# Fitting a minibinder to a DUF6378 domain

The surface this binder covers is mostly helical, with aromatic and aliphatic side chains bordered by charged residues and loops. It belongs to a DUF6378 domain-containing protein, and our 87-residue minibinder meets it with its first and third helices.

Target: MAEHEREQVLREAITLIVGDRNIDYGDPYEDFSLTADLWHSYLTRITERRGNLVIEPHDVAIMMALLKVSRLSWTPNKKDHWVDIAGYIGCGWDCVTRDNPSTARSTNESIPK

Starting binder: GRFEEDEDDEREEAYELFAVAMAVAVRDFGRNEGSEEALEEFEEEAREAAEEVAEQFSPLDPDDFYFLLSSLKSSLQSYVEKYEAKQ

This is the structural model for those sequences.
């Protein structure tokens, strides 16, 4: 009924999706795939270091910045992505300083295991 | 009227809105101590967000967002297993 027709339709759909999306936005599968990898790595590290699953406000800002990094992998010449990253990083630092007013805790040159 | 100058701008906005919803859902998962119940709530919230975004930005297909949801669910499941093993 559709063995070779299904394969042909799938090839045509892939061609249209890749061509249509690569010019303007990029492939949403690849964009989300990179975002997922970045978020996974970050969440893994912070949950291991904290010993709990609490997500703080600056973590959300970092995750959004990482999404924009994923966007830059497709369109590095789009200034809006760079501006958005800087904005999220600034928001993240503001969150950190509101939670820890003292800046004397700035260095972590050796991290115990 | 309205200017719908670029359907790709709408698609980009939809993907960003979905990603924001995912980041919020991950935060909520952590606030609920990352239990298996919290994981079920995460998946339901994520699916609802994909459907709402796709409906609001027709003609998007909610399946376009499914990969990020599936990947995050796998990561969160791993965190749940780690913390439940400590109990």
């Amino acid at each position: 009924m559709a063995e070779h027709e299904r394969e042909q339709v799938l090839r045509e759909a892939i061609t249209l999706i890749v061509g249509d999306r690569n010019i303007d936005y990029g492939d949403p599968y690849e964009d989300f795939s990179l975002t997922a990898d970045l978020w996974h790595s970050y969440l893994t590290r912070i949950t291991e270091r904290r010993g709990n699953l609490v997500i703080e406000p600056h973590d959300v800002a970092i995750m959004m910045a990482l999404l924009k990094v994923s966007r830059l992998s497709w369109t590095p010449n789009k200034k809006d992505h760079w501006v958005d990253i800087a904005g999220y990083i600034g928001c993240g630092w503001d969150c950190v300083t509101r939670d820890n007013p003292s800046t004397a805790r700035s260095t972590n040159e050796s991290i115990p295991k | 009227g309205r200017f719908e100058e670029d359907e790709d701008d709408e698609r980009e906005e939809a993907y960003e809105l979905f990603a924001v919803a995912m980041a919020v859902a991950v935060r909520d998962f952590g606030r609920n101590e990352g239990s298996e119940e919290a994981l079920e709530e995460f998946e339901e919230e994520a699916r609802e967000a994909a459907e709402e975004v796709a409906e609001q930005f027709s003609p998007l297909d909610p399946d376009d967002f499914y990969f990020l949801l599936s990947s995050l669910k796998s990561s969160l499941q791993s965190y749940v297993e780690k913390y439940e093993a400590k109990q």

All structures and outcomes here are computed, with a structure prediction model judging each design in place of an experiment. Every mutation is in the binder, and each design is built on and compared with the best design so far.

## Design 1

Problem: Is the A19G/D64N variant predicted to be a poorer binder than the start?

Solution: No, a better one, and we keep both mutations. In helix 1, Ala19 rests on target Leu67, whereas glycine only grazes that area. In helix 3, Asn64 reaches target Glu30, which would tend to repel the original aspartate. Binder Glu16 also gains a hydrogen bond to target Tyr88. Either mutation could be responsible.

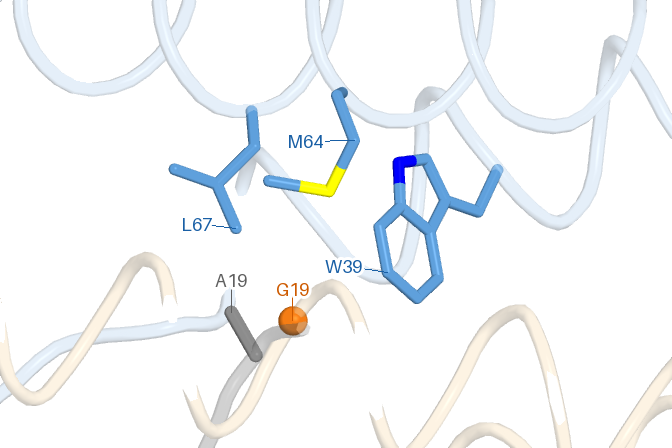
A19G near target Trp39, Met64 and Leu67, with the old side chain gray, the new one orange and target residues blue. Each close-up shows one of several predicted models, with close polar atoms joined by dashes; the text counts only contacts that most of the models share.

## Design 2

Problem: Is predicted binding stronger or weaker with R27E/F29M/F67L/Y83M?

Solution: Much weaker. The model cannot place this binder reliably. The mutations alter Arg27's contact with target Ile55 and remove rings lying against target Leu53, Phe32 and Ser33. We cannot tell which change matters.

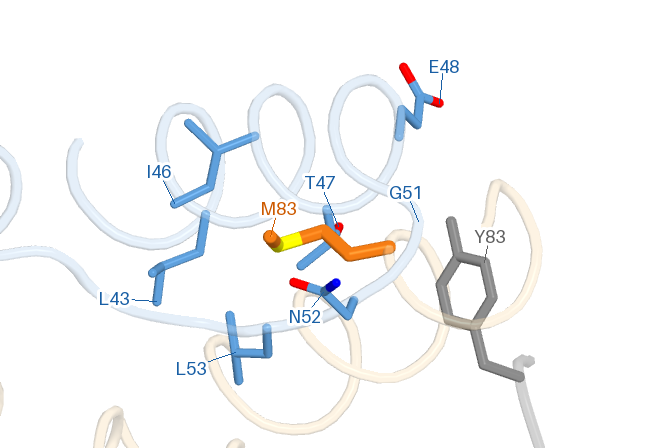
Y83M overlaid on the earlier pose, near target Thr47, Glu48 and Leu53.

## Design 3

Problem: Should we expect R11I/E12D to be favourable or unfavourable for binding?

Solution: Unfavourable. In helix 1, Ile11 still touches target Tyr29 but cannot form arginine's salt bridge to target Glu30. The shorter Asp12 keeps its bridge to target Arg71 and trades Lys68 for Lys78. The lost charge pair at position 11 is a plausible, unproven cause.

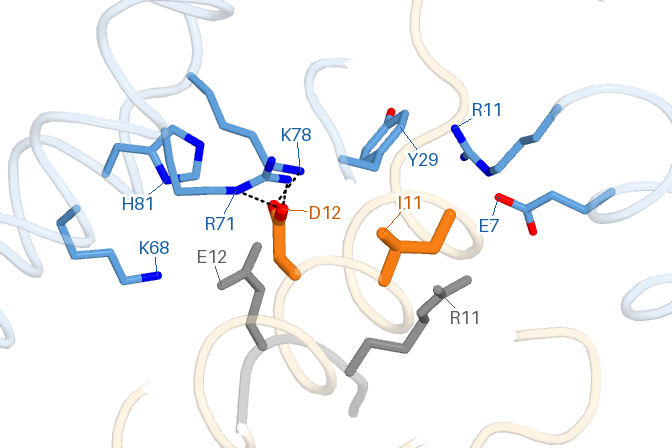
R11I/E12D near target Tyr29, Lys68, Arg71 and Lys78.

## Design 4

Problem: In the model, does the R27Y variant hold onto the target as well as before?

Solution: No, far less well. Binder Arg27 lies against target Ile55, and with tyrosine there no dependable pose emerges. The contacts do not explain why.

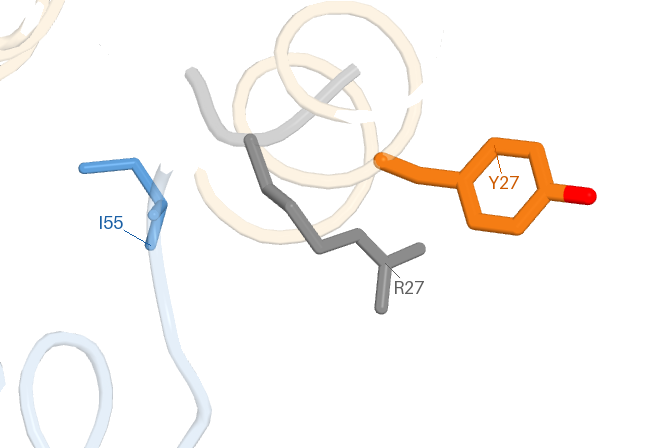
R27Y overlaid on the earlier pose, beside target Ile55.

## Design 5

Problem: Does L72F make a poorer predicted binder than the best design so far?

Solution: Yes, much poorer, and its placement is uncertain. Leu72 in helix 3 sits against target Trp39. Phenylalanine is also hydrophobic, so its broad, rigid ring may simply not fit.

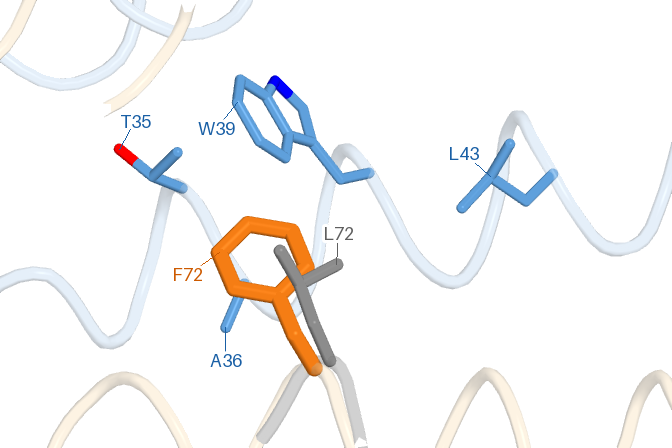
L72F overlaid on the earlier pose, near target Ala36, Trp39 and Leu43.

## Design 6

Problem: Which word suits the computed binding of D8N/Y15H/N64D/K82G, stronger or weaker?

Solution: Weaker, with no trustworthy pose. Binder Tyr15, which touches target Tyr29, Phe32 and Arg71, becomes smaller, and Lys82 gives up the charge that pairs with target Glu48. An acid also returns beside target Glu30. Any of these, or the change at position 8, could contribute.

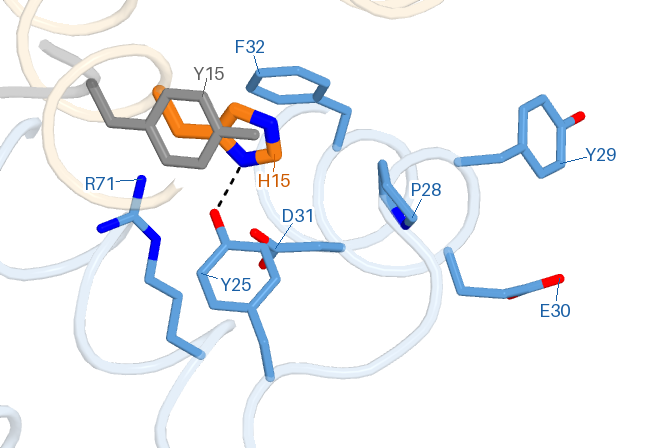
Y15H near target Tyr29, Phe32 and Arg71.

## Design 7

Problem: Is E12M favourable or unfavourable for predicted binding?

Solution: Strongly unfavourable, and the model settles on no clear arrangement. Binder Glu12 forms salt bridges with target Lys68 and Arg71. Methionine offers similar length without charge, suggesting that this basic patch needs an acid.

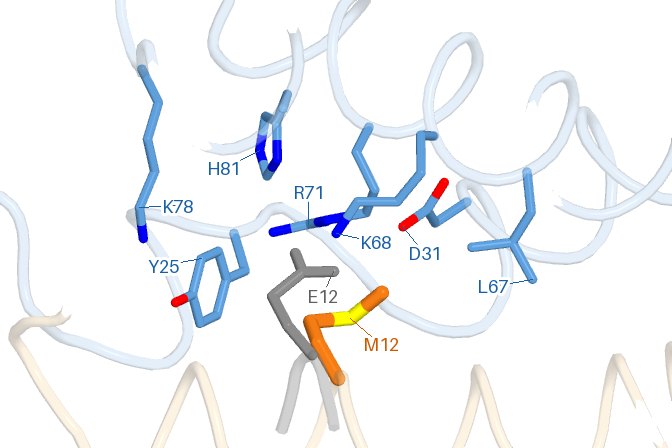
E12M near target Lys68, Arg71 and Lys78.

## Design 8

Problem: Is the E12D/G30S/D61K/L72M variant expected to hold on as well as before?

Solution: Yes, and even better, so all four carry forward. Binder Asp12 pairs with target Arg71 and Lys78. Where Gly30 hardly meets the target, Ser30 hydrogen bonds to the backbone of its Leu53 and Ile55. Flexible Met72 touches target Ala36 as well as Trp39, while loop residue 61 makes no lasting contact. No mutation earns sole credit, though we now see that Asp12 can belong to an improved design.

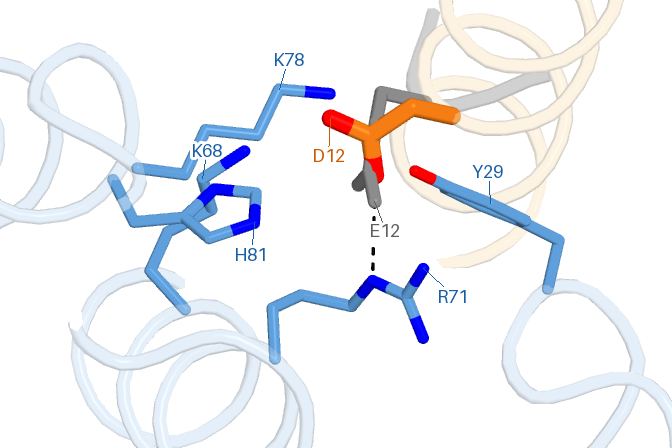
E12D near target Tyr29, Lys68, Arg71 and Lys78.

## Design 9

Problem: Is the V26I variant modelled as a poorer binder?

Solution: No, a better one, and it becomes the best design so far. In helix 1, Val26 touches target Leu43 and Met63, while Ile26 touches Leu43 and Trp39. The extra carbon probably fills this hydrophobic patch more snugly. Next door, binder Arg27 gains contact with target Pro57 and a hydrogen bond to the Ile55 backbone.

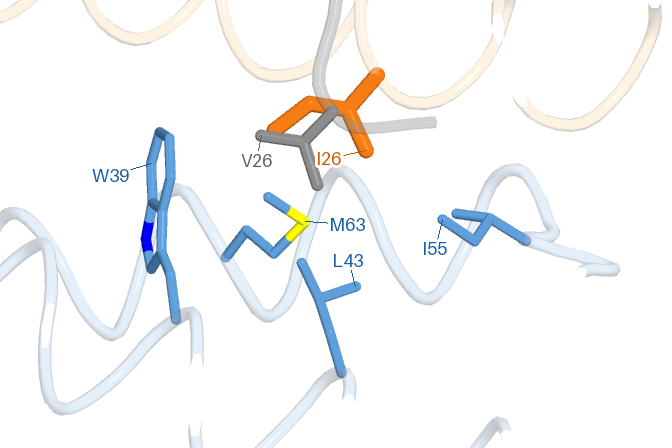
V26I among target Trp39, Leu43 and Met63.

## Design 10

Problem: Does the model make binding stronger or weaker with Y15M/F67W?

Solution: Much weaker. Binder Met15 keeps tyrosine's neighbours but loses its hydrogen bond to target Asp31. In helix 3, bulky Trp67 retains target Tyr29 but leaves Phe32 and Ser33. Either loss may matter, as may binder Arg27's broken hydrogen bond.

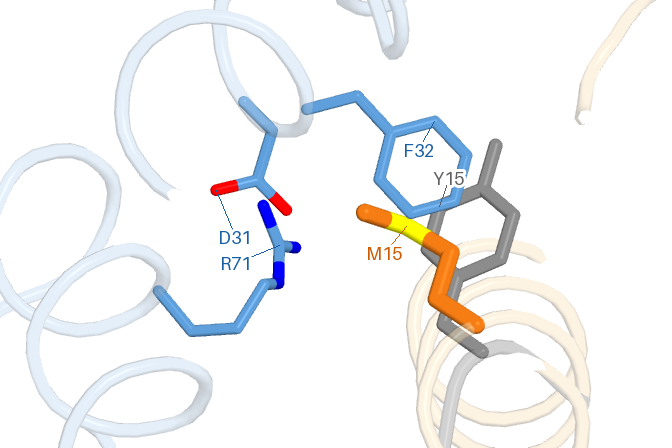
Y15M near target Asp31, Phe32 and Arg71.

## Design 11

Problem: Would you call S30V favourable or unfavourable for computed binding?

Solution: Strongly unfavourable. Binder Val30 touches target Leu53 and Ile55, but serine's hydrogen bonds to their backbone vanish. The pose shifts, and binder Arg27 and Tyr83 lose hydrogen bonds too. A small hydroxyl side chain seems to suit this exposed backbone better than a branched hydrocarbon.

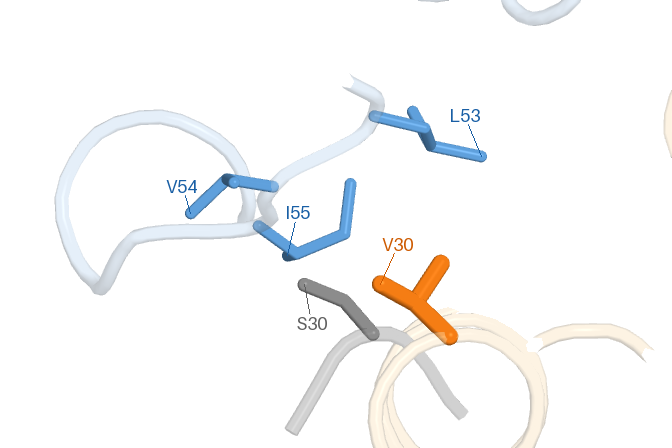
S30V beside target Leu53, Val54 and Ile55.

## Design 12

Problem: Does the predicted hold on the target stay as good with M72F/Y79F?

Solution: No, it is far worse, and no reliable pose remains. Binder Tyr79 hydrogen bonds to target Thr44 and the His40 backbone, and phenylalanine lacks its hydroxyl. But Phe72 alone is already costly in design 5, so we cannot separate out that hydroxyl's value.

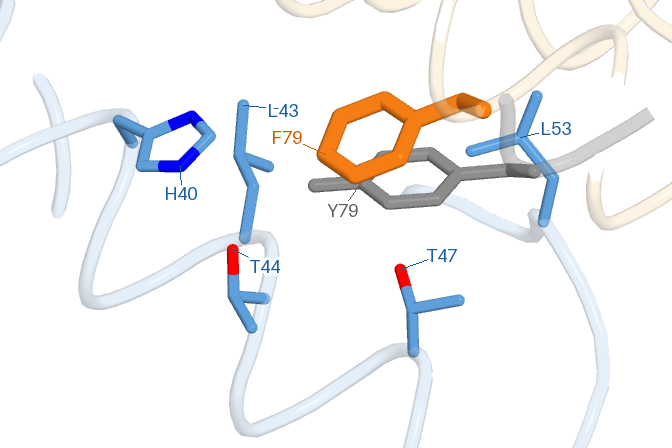
Y79F near target His40, Leu43 and Thr44.

## Design 13

Problem: Is G1S/E5Q/Y15I/L68V predicted to give a poorer binder?

Solution: Yes, far poorer, with a shifted pose. Binder Ile15 loses target Asp31. In helix 3, Leu68 spans target Phe32, Ala36 and Trp39, whereas the shorter valine reaches only Phe32. Positions 1 and 5 make no steady contact, making the other two the likelier causes.

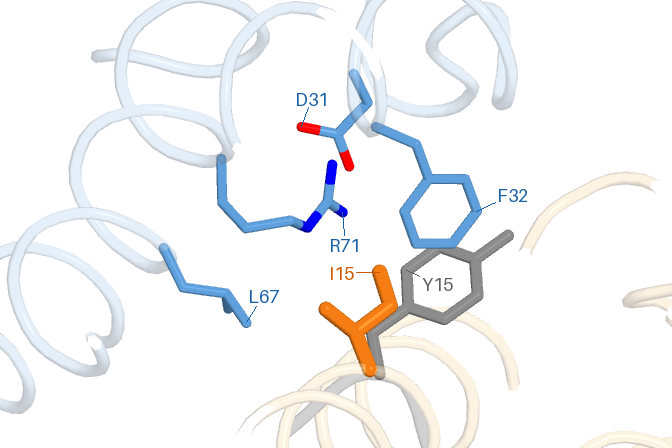
Y15I near target Asp31, Phe32 and Arg71.

## Design 14

Problem: Do you expect stronger or weaker binding from Y15E?

Solution: Much weaker, the model predicts. Binder Glu15 gains a salt bridge to target Arg71, but puts negative charge beside target Asp31, tyrosine's hydrogen-bond partner. The pose moves. The new bridge apparently cannot repay the repulsion and the loss of a ring against target Phe32.

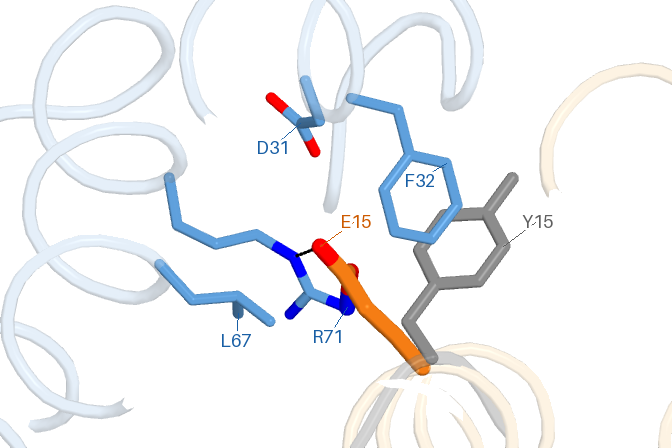
Y15E near target Asp31, Phe32 and Arg71, with the old binder overlaid on the new pose.

## Design 15

Problem: Is Y15M/S30D computed to be favourable or unfavourable for binding?

Solution: Strongly unfavourable, leaving the binder's position unresolved. Met15 lacks the hydroxyl that suits target Asp31. Asp30 normally accepts hydrogen bonds, so it may be a poor substitute for serine, which can also donate one to the target backbone. Either could be at fault.

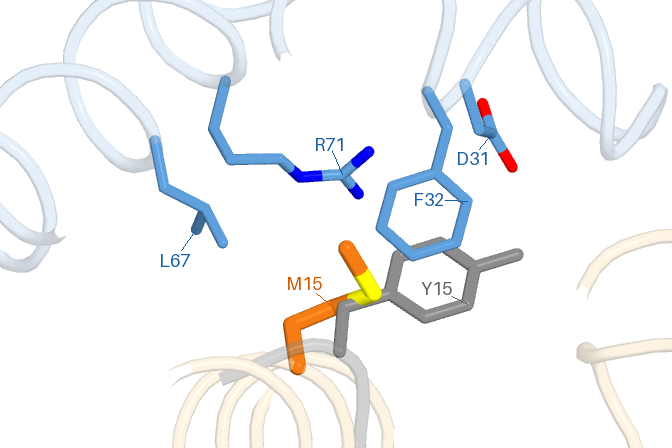
Y15M overlaid on the earlier pose, near target Asp31, Phe32 and Arg71.

## Design 16

Problem: Does the modelled D9E/F67P variant still grip the target as well?

Solution: No, less well. In helix 1, Asp9 pairs with target Lys78, while the longer Glu9 instead approaches the like charge of target Asp80. Binder Pro67 abandons phenylalanine's contacts with target Tyr29, Phe32 and Ser33, and may disturb helix 3. Both changes are plausible causes.

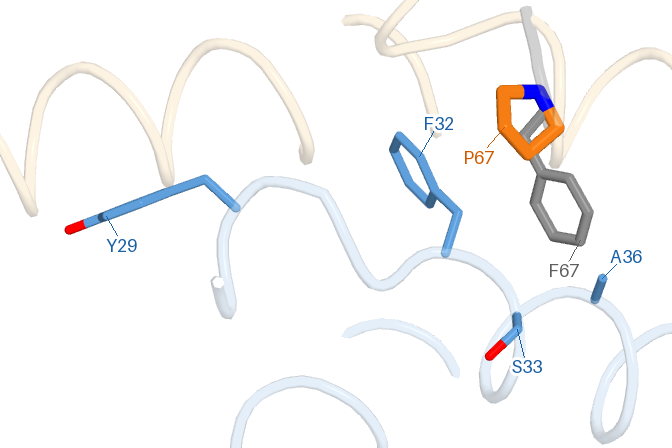
F67P near target Tyr29, Phe32 and Ser33.

## Design 17

Problem: Is the S30I variant a poorer predicted binder than the best design so far?

Solution: Yes, much poorer, without a credible pose. Like valine, isoleucine is branched and has no hydroxyl to offer the backbone of target Leu53 and Ile55. This supports our inference that binder position 30 suits something small and polar.

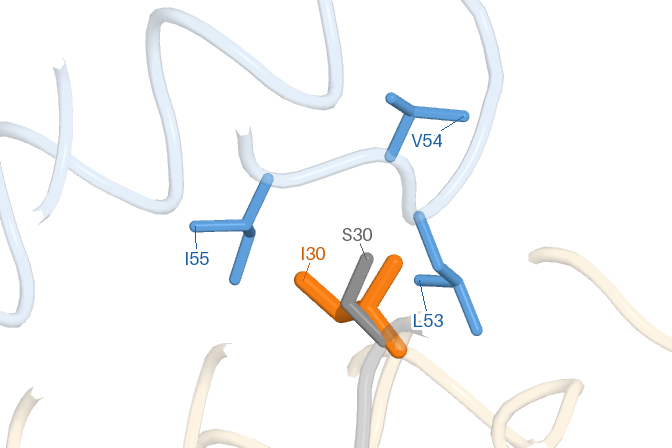
S30I overlaid on the earlier pose, beside target Leu53, Val54 and Ile55.

## Design 18

Problem: For R2N/R27Y, is the predicted binding stronger or weaker?

Solution: Stronger, and we keep both. Binder Tyr27 loses arginine's backbone hydrogen bond but still lies against target Ile55, Glu56, Pro57 and Val60, a largely nonpolar surface that could suit a ring. Loop residue 2 has no steady contact before or after. Recall that R27Y fares badly in design 4. The intervening mutations, including nearby Ile26 and Ser30, may accommodate it, though we cannot exclude a role for R2N.

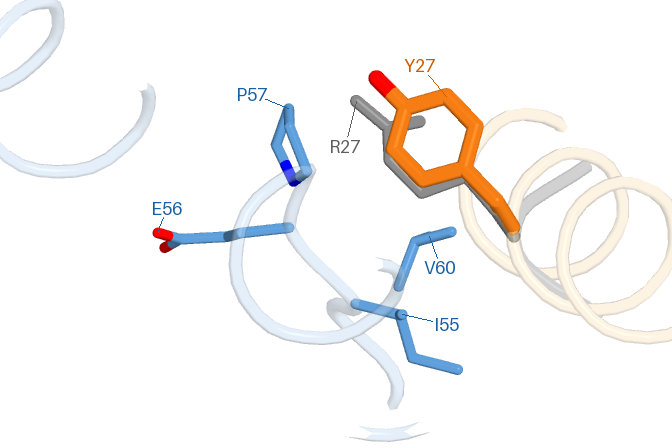
R27Y against target Ile55, Glu56, Pro57 and Val60.

## What this target wants

Design 18 is the best overall, with a confidently modelled interface and far better predicted binding than the start. It carries R2N/E12D/A19G/V26I/R27Y/G30S/D61K/D64N/L72M.

Final binder: GNFEEDEDDERDEAYELFGVAMAVAIYDFSRNEGSEEALEEFEEEAREAAEEVAEQFSPLKPDNFYFLLSSMKSSLQSYVEKYEAKQ

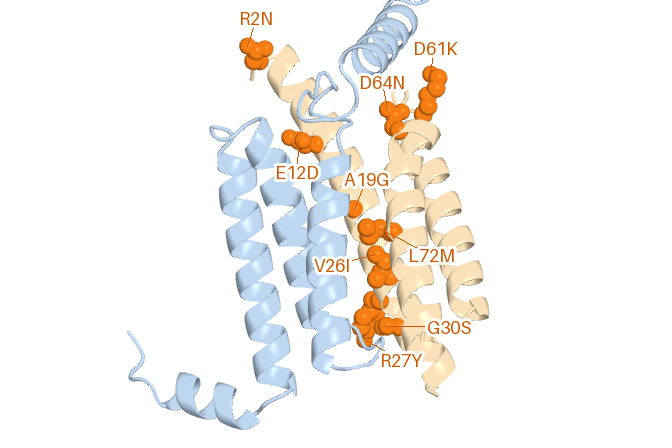
The final complex, with the target pale blue, the binder pale orange and side chains that differ from the start as orange spheres.

The predictions favour a hydrophobic centre around target Phe32, Ala36 and Trp39, covered by binder Tyr15, Ile26, Phe67, Leu68 and Met72. Isoleucine beats valine at 26, and every design replacing Tyr15 fares worse, although only glutamate is tried alone.

At one end, they favour an acid at binder position 12 facing target Arg71 and Lys78, with Asp9 and Arg11 adding salt bridges. At the other, they favour serine at 30 against the target's Ile55 backbone, and tyrosine at 27 in the final setting. Binder Tyr79 and Tyr83 hydrogen bond around target Thr44 and Thr47, but neither is tested alone.

The clearest things to avoid, according to the predictions, are removing the charge at binder position 12, an acid at 15, branched hydrophobic side chains at 30 and phenylalanine at 72.